# Fitting a nanobody to a Xenorhabdus VgrG/Pvc8 protein

A proline sits in a loop of our target, beside strands that mix hydrophobic and polar side chains. The target is a VgrG/Pvc8 family contractile injection system protein from Xenorhabdus, possibly a single domain of it.

Target sequence: MFTLITENLPEQTFAVVDFSLNEPLSSPFRLEATLTCKTPEIDFADVLDKNVAFAVHRNGQVERQITGMVTHFSLQSTGRHRSHYHITIQPPLWRASPDSG

Starting nanobody: QVQLQESGGGLVQAGGSLRLSCVASGRLSSSNIMVWFRQAPGKERKFVAAIFVTTTFYAESVKGRFTISRDNAKNTVHLQMNSLKPEDTAVYYCHSKNPVTGDEYWGKGTQVTVSS

Co-folded model of the target and the binder:
């Protein structure tokens, strides 16, 4: 199971529907994901340009975590119970170098 | 059912420090998100700091002054508050959320008052 947590809304946990992670050896990573959440409306200012943690859960534990900054955030669809968003995550602005952890 | 209990609040002069603690009454998963919120009188509850595994997040107004930490062995989260200002006066609430199940818990809050 995959989840995403944003800095300004740490209590708002997005479930990851699908994602694509591009980690070229010579370039900063780029993570694209489709997210879903129960909150009917998310203020884009609470997500865009904020730090995030993408987490891989296995057996009730976090197996892997990727941290970065939101560079794109858009609403894809809204239902009565769940909304769908697209998000792009890249290294933080001050840590665009591949030598940072 | 998990219950959260905050402690460490009180009255302090501006420029002073306080250390808040939040102890869980049950076993929380180490993957739970632990969050501090605060609410000043007549204001909305606002995010202060969070810790997820080892990743920390801070509201801009507290960066460089506050430090969140987590002791999984003691089921405890701390908020070290330095260089306190009168605008930090609020009730501070501990919050926990399981990112997989969506289960969430709130503490009852602890008052922090910073006098000028």
């Amino acid at each position: 199971m995959f989840t995403l947590i944003t800095e300004n809304l740490p209590e708002q946990t997005f479930a990851v529907v699908d994602f694509s992670l591009n980690e070229p050896l010579s370039s900063p990573f780029r993570l694209e994901a489709t997210l879903t959440c129960k909150t009917p409306e998310i203020d884009f200012a609470d997500v865009l340009d904020k730090n995030v943690a993408f987490a891989v859960h296995r057996n009730g534990q976090v197996e892997r975590q990727i941290t970065g900054m939101v560079t794109h955030f858009s609403l894809q669809s809204t239902g009565r119970h769940r909304s769908h968003y697209h998000i792009t995550i890249q290294p933080p602005l001050w840590r665009a170098s591949p030598d940072s952890g | 059912q998990v219950q959260l209990q905050e402690s460490g609040g009180g009255l302090v002069q501006a420029g002073g420090s306080l250390r808040l603690s939040c102890v869980a009454s049950g076993r929380l998963s180490s993957s739970n998100i632990m969050v501090w919120f605060r609410q000043a009188p007549g204001k909305e509850r606002k995010f202060v700091a969070a810790i997820f595994v080892t990743t920390t997040f801070y509201a801009e107004s507290v960066k460089g002054r506050f430090t969140i930490s987590r002791d999984n062995a003691k089921n405890t989260v701390h908020l070290q508050m330095n260089s306190l200002k009168p605008e930090d006066t609020a009730v501070y609430y501990c919050h926990s959320k399981n990112p997989v199940t969506g289960d969430e818990y709130w503490g009852k809050g602890t008052q922090v008052t910073v006098s000028s």

That proline, Pro10, rests against the nanobody's Val35, Phe47 and Ala50. Numbering is sequential along each chain, without an antibody scheme. All structures and binding changes here are computed predictions, not measurements. Each step mutates the parent sequence, meaning the best nanobody so far.

## Pro99 to His

Pro99, in the nanobody's CDR3 loop, touches the target's Thr3 and His57. Is histidine predicted to bind worse?

No, far better, and the mutation is kept. His99 meets target Ile5 and hydrogen-bonds to Thr13 and the Pro10 backbone, probably anchoring CDR3 to the target loop. Binder Ser30 also gains hydrogen bonds to target Gln61 and Val62.

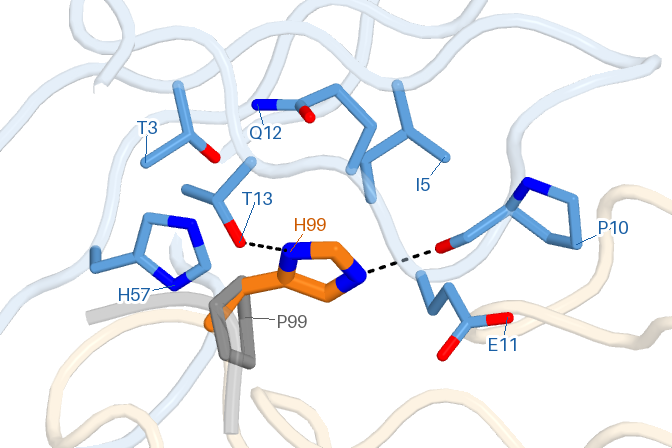
Pro99 to His, with the old side chain gray, the new one orange, and target residues including Pro10 and Thr13 blue. In every panel, a dashed line is a polar contact in that particular model; the text counts only contacts that most of the models share.

## Lys97 to Arg

Lys97 in CDR3 lies against target Glu11 and hydrogen-bonds to its backbone. Does arginine send predicted binding up, down or nowhere?

Down. Arg97 touches target Gln12 instead, and despite gains elsewhere, binder Ile33, Val35 and Phe37 lose contacts with target Pro10 or Glu11. The bulkier tip may shift the fit around this loop.

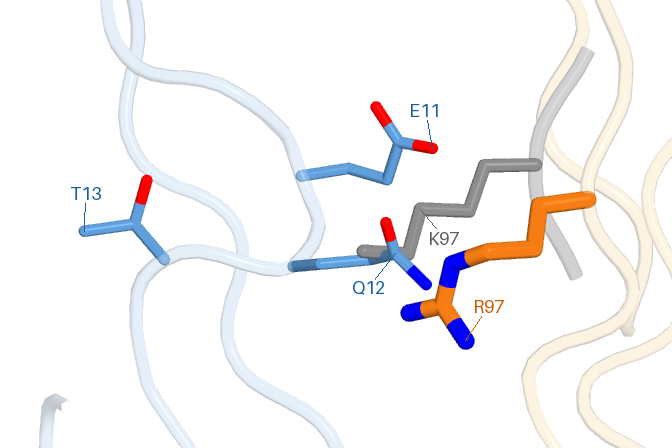
Lys97 to Arg beside target Glu11, Gln12 and Thr13.

## Ala50 to Asp

Ala50 in CDR2 sits against target Pro10. Aspartate leaves predicted binding about the same: true or false?

False; it is far worse, with no reliable placement of the nanobody. Burying a charge against the nonpolar proline ring is the likely cost.

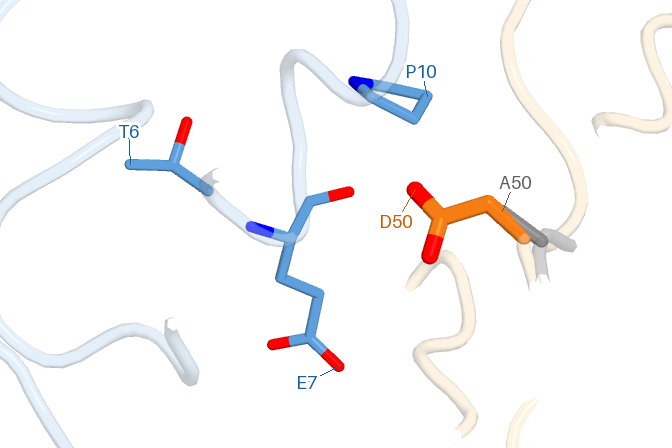
Ala50 to Asp, overlaid on the earlier pose, near target Glu7 and Pro10.

## Ser31 to Arg

Ser31 in CDR1 hydrogen-bonds to the target's His57 and Gly60 backbone. Does arginine weaken modelled binding?

Yes, greatly, and the complex becomes uncertain. Arginine is probably too long to reproduce serine's close-range bonds.

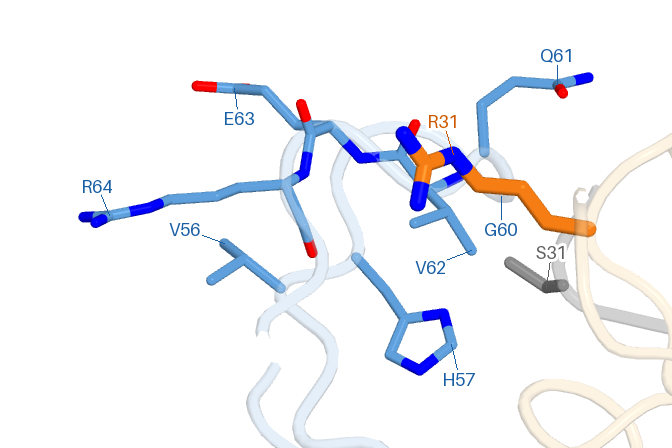
Ser31 to Arg, overlaid on the earlier pose, near target His57 and Gly60.

## Thr54 to Pro

Thr54 in CDR2 only grazes target Gln65. With proline, does predicted binding rise, fall or hold?

It falls steeply, and no convincing arrangement emerges. So faint a contact cannot explain this; proline's rigid backbone may distort CDR2.

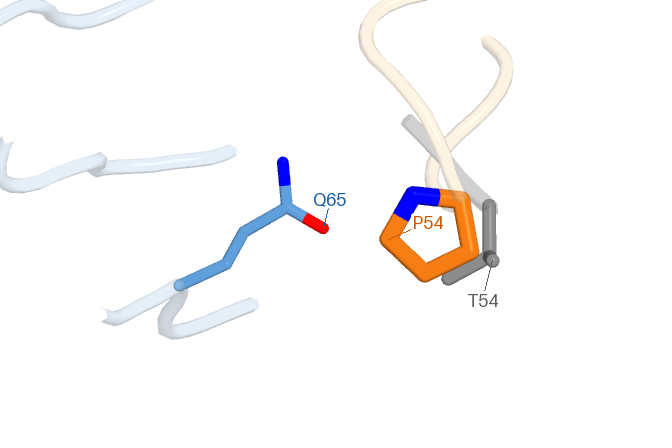
Thr54 to Pro beside target Gln65.

## Ser30 to Gly

Ser30 in CDR1 hydrogen-bonds to the target's Gln61 and Val62 backbone. Is it true that a glycine variant should bind about equally?

No, it is predicted to bind far worse, and its position is unclear. Glycine removes the side chain and probably loosens the loop.

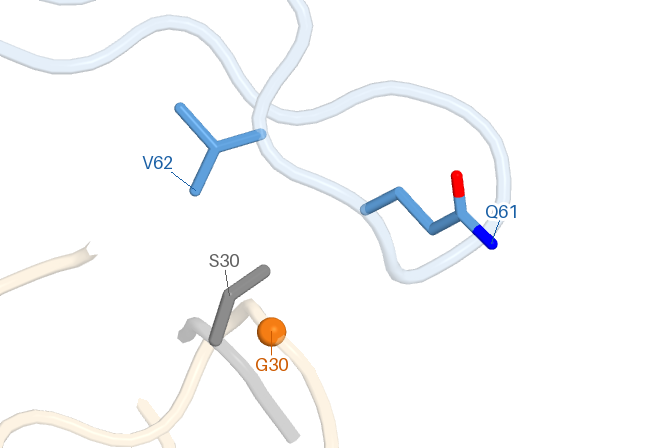
Ser30 to Gly beside target Gln61 and Val62.

## Ser30 to Phe and Phe57 to Glu

Binder Ser30 holds target Gln61 and Val62, while Phe57 in CDR2 lies against target Glu7, Asn51 and Val52. Is this double mutant expected to bind worse?

Yes, far worse, with no dependable structure. Phenylalanine lacks serine's hydroxyl, and glutamate may repel target Glu7, but this step cannot separate their effects.

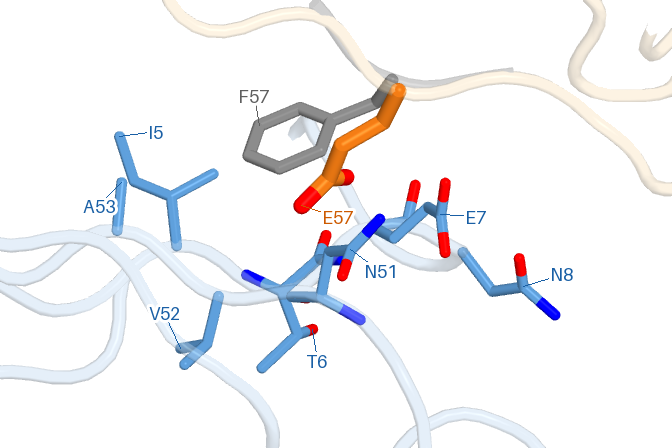
Phe57 to Glu, overlaid on the earlier pose, near target Glu7, Asn51 and Val52.

## Val100 to Ile

Val100 in CDR3 touches target Met1 and His57. With isoleucine, is computed binding up, down or flat?

Up, so the mutation joins the parent sequence. Ile100 keeps both contacts and reaches target Thr3, although binder Lys97 loses its packing against target Glu11. The extra carbon plausibly fills spare room.

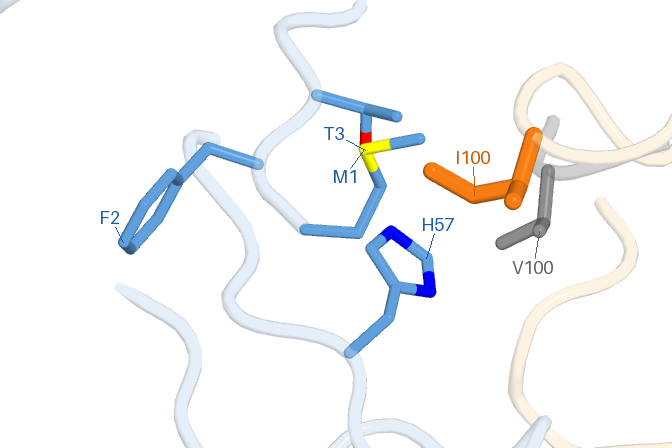
Val100 to Ile beside target Met1, Thr3 and His57.

## Glu104 to Gly

Glu104 in CDR3 sits near another negative charge, target Glu11. Glycine makes little difference to predicted binding: true or false?

False; it gets worse. The like-charge pairing disappears, but Gly104 makes no consistent contact, and binder Lys97 loses its hydrogen bond to target Glu11. Perhaps the glutamate positions that lysine, or glycine makes CDR3 too flexible.

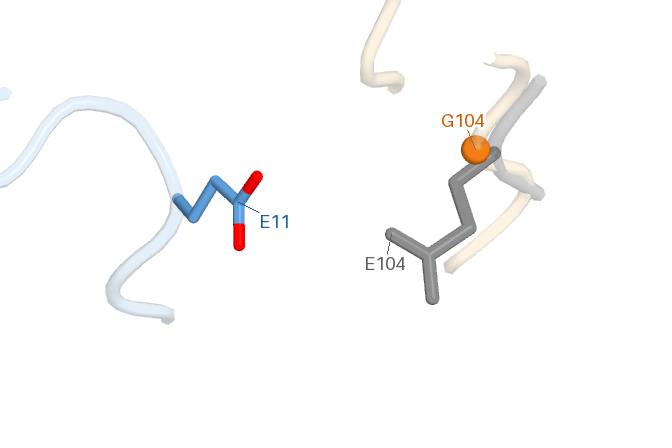
Glu104 to Gly beside target Glu11.

## Ser30 to Asn and Tyr58 to Phe

Binder Ser30 bonds to target Gln61 and Val62, and the backbone of Tyr58 in CDR2 hydrogen-bonds to target Glu7. Does this pair of mutations hurt predicted binding?

No, it helps, and both are carried forward. Asn30 keeps its hold on Val62 but loses the Gln61 bonds, while Phe58 retains the backbone bond. Binder Phe52 also loses contact with target His57. These contacts don't explain the gain, and neither mutation can take sole credit.

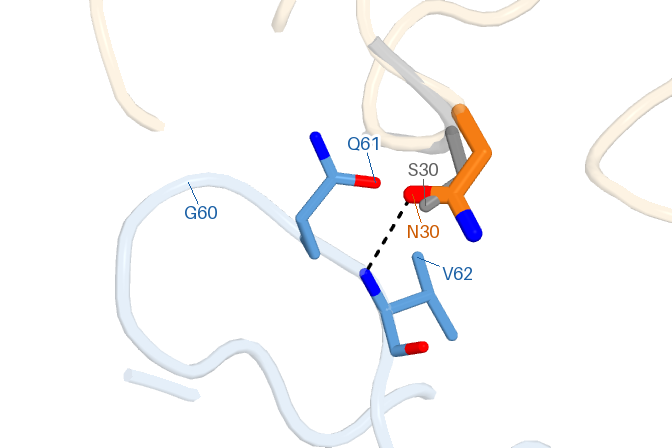
Ser30 to Asn beside target Gly60, Gln61 and Val62.

## Phe57 to Leu

Binder Phe57 now covers target Ile5, Glu7, Asn51 and Val52. Does leucine raise modelled binding, lower it or leave it level?

It lowers it sharply, leaving the docking uncertain. Leucine is also hydrophobic, but probably cannot span the patch as a flat ring does.

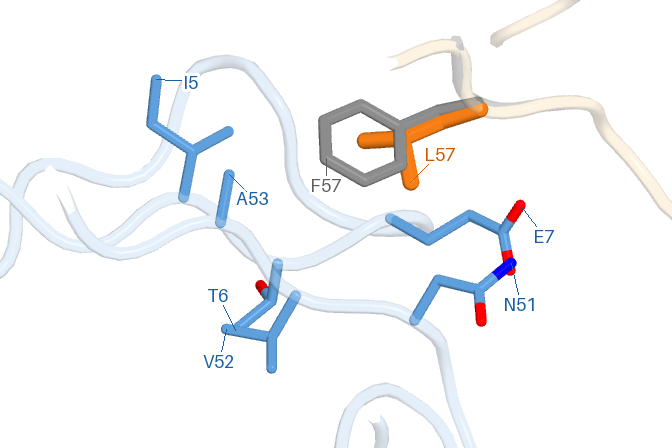
Phe57 to Leu, overlaid on the earlier pose, near target Ile5, Glu7 and Asn51.

## Ser31 to Tyr

Binder Ser31 still bonds to target His57 and Gly60. Tyrosine also carries a hydroxyl, so is it true that predicted binding stays similar?

No, it is far weaker, without a trustworthy complex. The large ring likely carries the hydroxyl well past serine's partners.

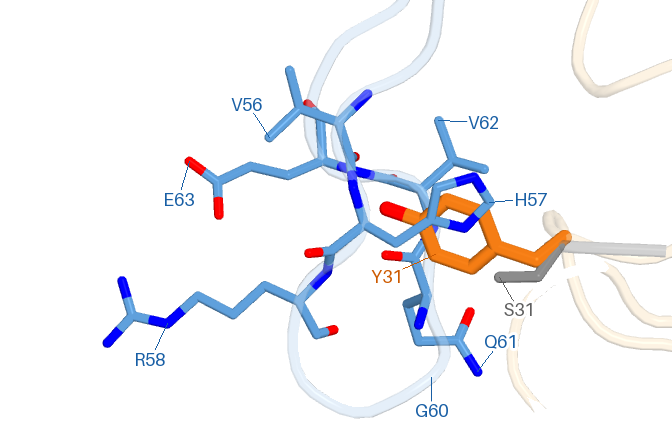
Ser31 to Tyr, overlaid on the earlier pose, near target His57 and Gly60.

## Phe57 to Met

Methionine replaces the binder ring lying across target Ile5, Glu7, Asn51 and Val52. Is binding expected to suffer?

Yes, severely, and the nanobody finds no clear placement. A flexible chain seems a poor substitute for a broad aromatic face.

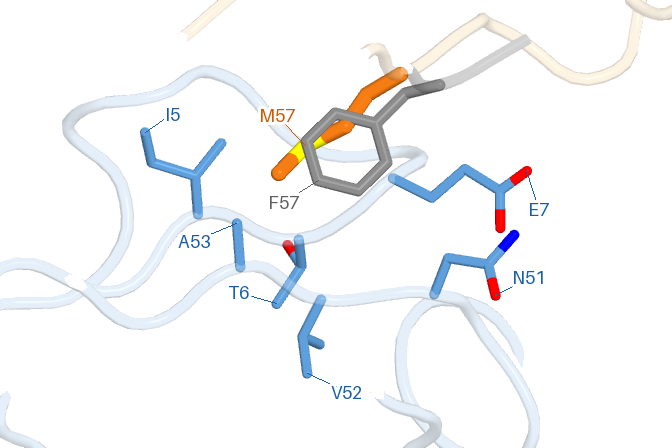
Phe57 to Met beside target Ile5, Glu7 and Asn51.

## Ser31 to Thr

Threonine adds one methyl group to the binder serine that bonds to target His57 and Gly60. Is predicted binding up, down or flat?

Far down. Thr31 touches target His57 and Gln61 but makes neither hydrogen bond. Binder Ser29 also loses its bond to target Gly60, and binder Val53 its contact with target Gln65. Even one methyl appears to crowd this spot.

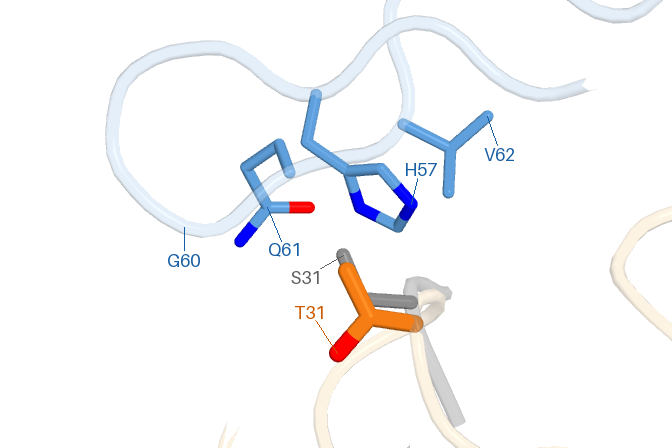
Ser31 to Thr beside target His57, Gly60 and Gln61.

## Ser29 to Asn and Phe52 to Trp

Ser29 in CDR1 hydrogen-bonds to the target's Gly60 backbone, and Phe52 in CDR2 nestles among target Ile5, Ala55, Val62 and Gln65. Enlarging both leaves computed binding about equal: true or false?

False; it is far worse, with no reliable contacts to inspect. Tryptophan may overfill its site, though asparagine could also be responsible.

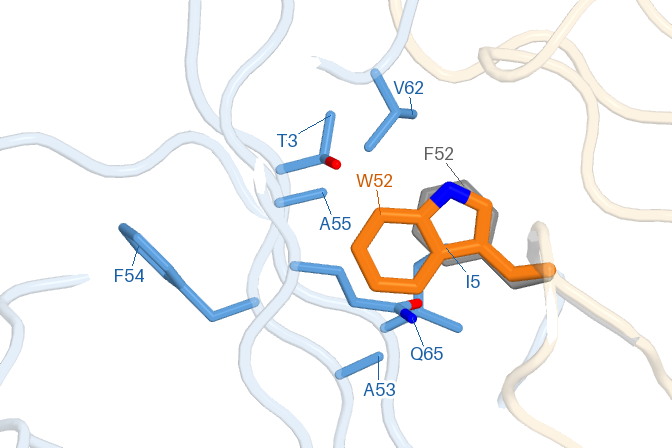
Phe52 to Trp, overlaid on the earlier pose, near target Ile5, Ala55 and Val62.

## Ser31 to Glu and Phe52 to Met

Binder Ser31 bonds to target His57 and Gly60, while binder Phe52 covers the patch around target Ile5 and Val62. Is this variant predicted to bind worse?

Yes, much worse, and its placement is doubtful. Glutamate may be too large, and methionine gives up the ring; either could account for the loss.

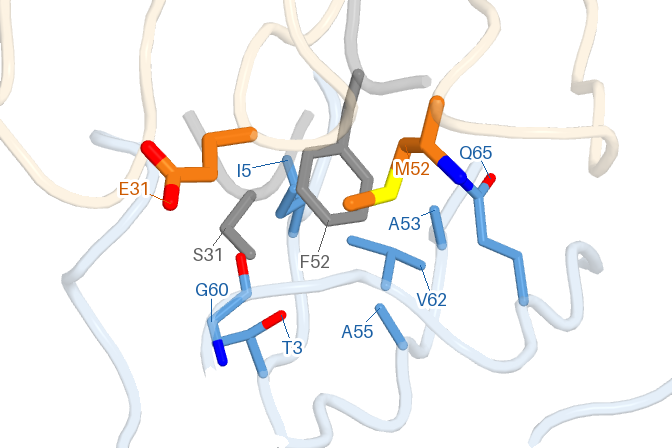
Phe52 to Met and Ser31 to Glu with target Ile5, Ala55, Gly60 and Val62.

## What this target wants

The best design carries Ser30 to Asn, Tyr58 to Phe, Pro99 to His and Val100 to Ile. Its interface is modelled with confidence, and it is predicted to bind far better than the start.

Final nanobody: QVQLQESGGGLVQAGGSLRLSCVASGRLSNSNIMVWFRQAPGKERKFVAAIFVTTTFFAESVKGRFTISRDNAKNTVHLQMNSLKPEDTAVYYCHSKNHITGDEYWGKGTQVTVSS

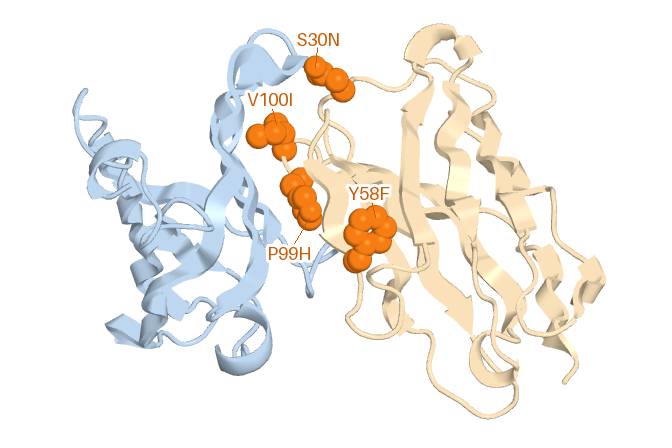
The final complex, with the target pale blue, the binder pale orange and the changed side chains as orange spheres.

In CDR3, the predictions favor histidine at 99 to hydrogen-bond to the target's Pro10 loop, lysine at 97 to reach its Glu11 backbone, and isoleucine at 100 to cover its Met1, Thr3 and His57.

In CDR2, they favor a small nonpolar residue at 50 and phenylalanine at 57. The same ring probably suits 52, although that position changes only in double mutants. In CDR1, they favor compact hydrogen-bonding residues: serine at 31, probably serine at 29, and asparagine at 30, tested only alongside Phe58.

They disfavor charge against target Pro10, larger side chains at binder position 31, proline at 54, and glycine at 30 or 104. Those at 54 and 104 suggest that a residue can matter by shaping the binder even when it offers the target little contact.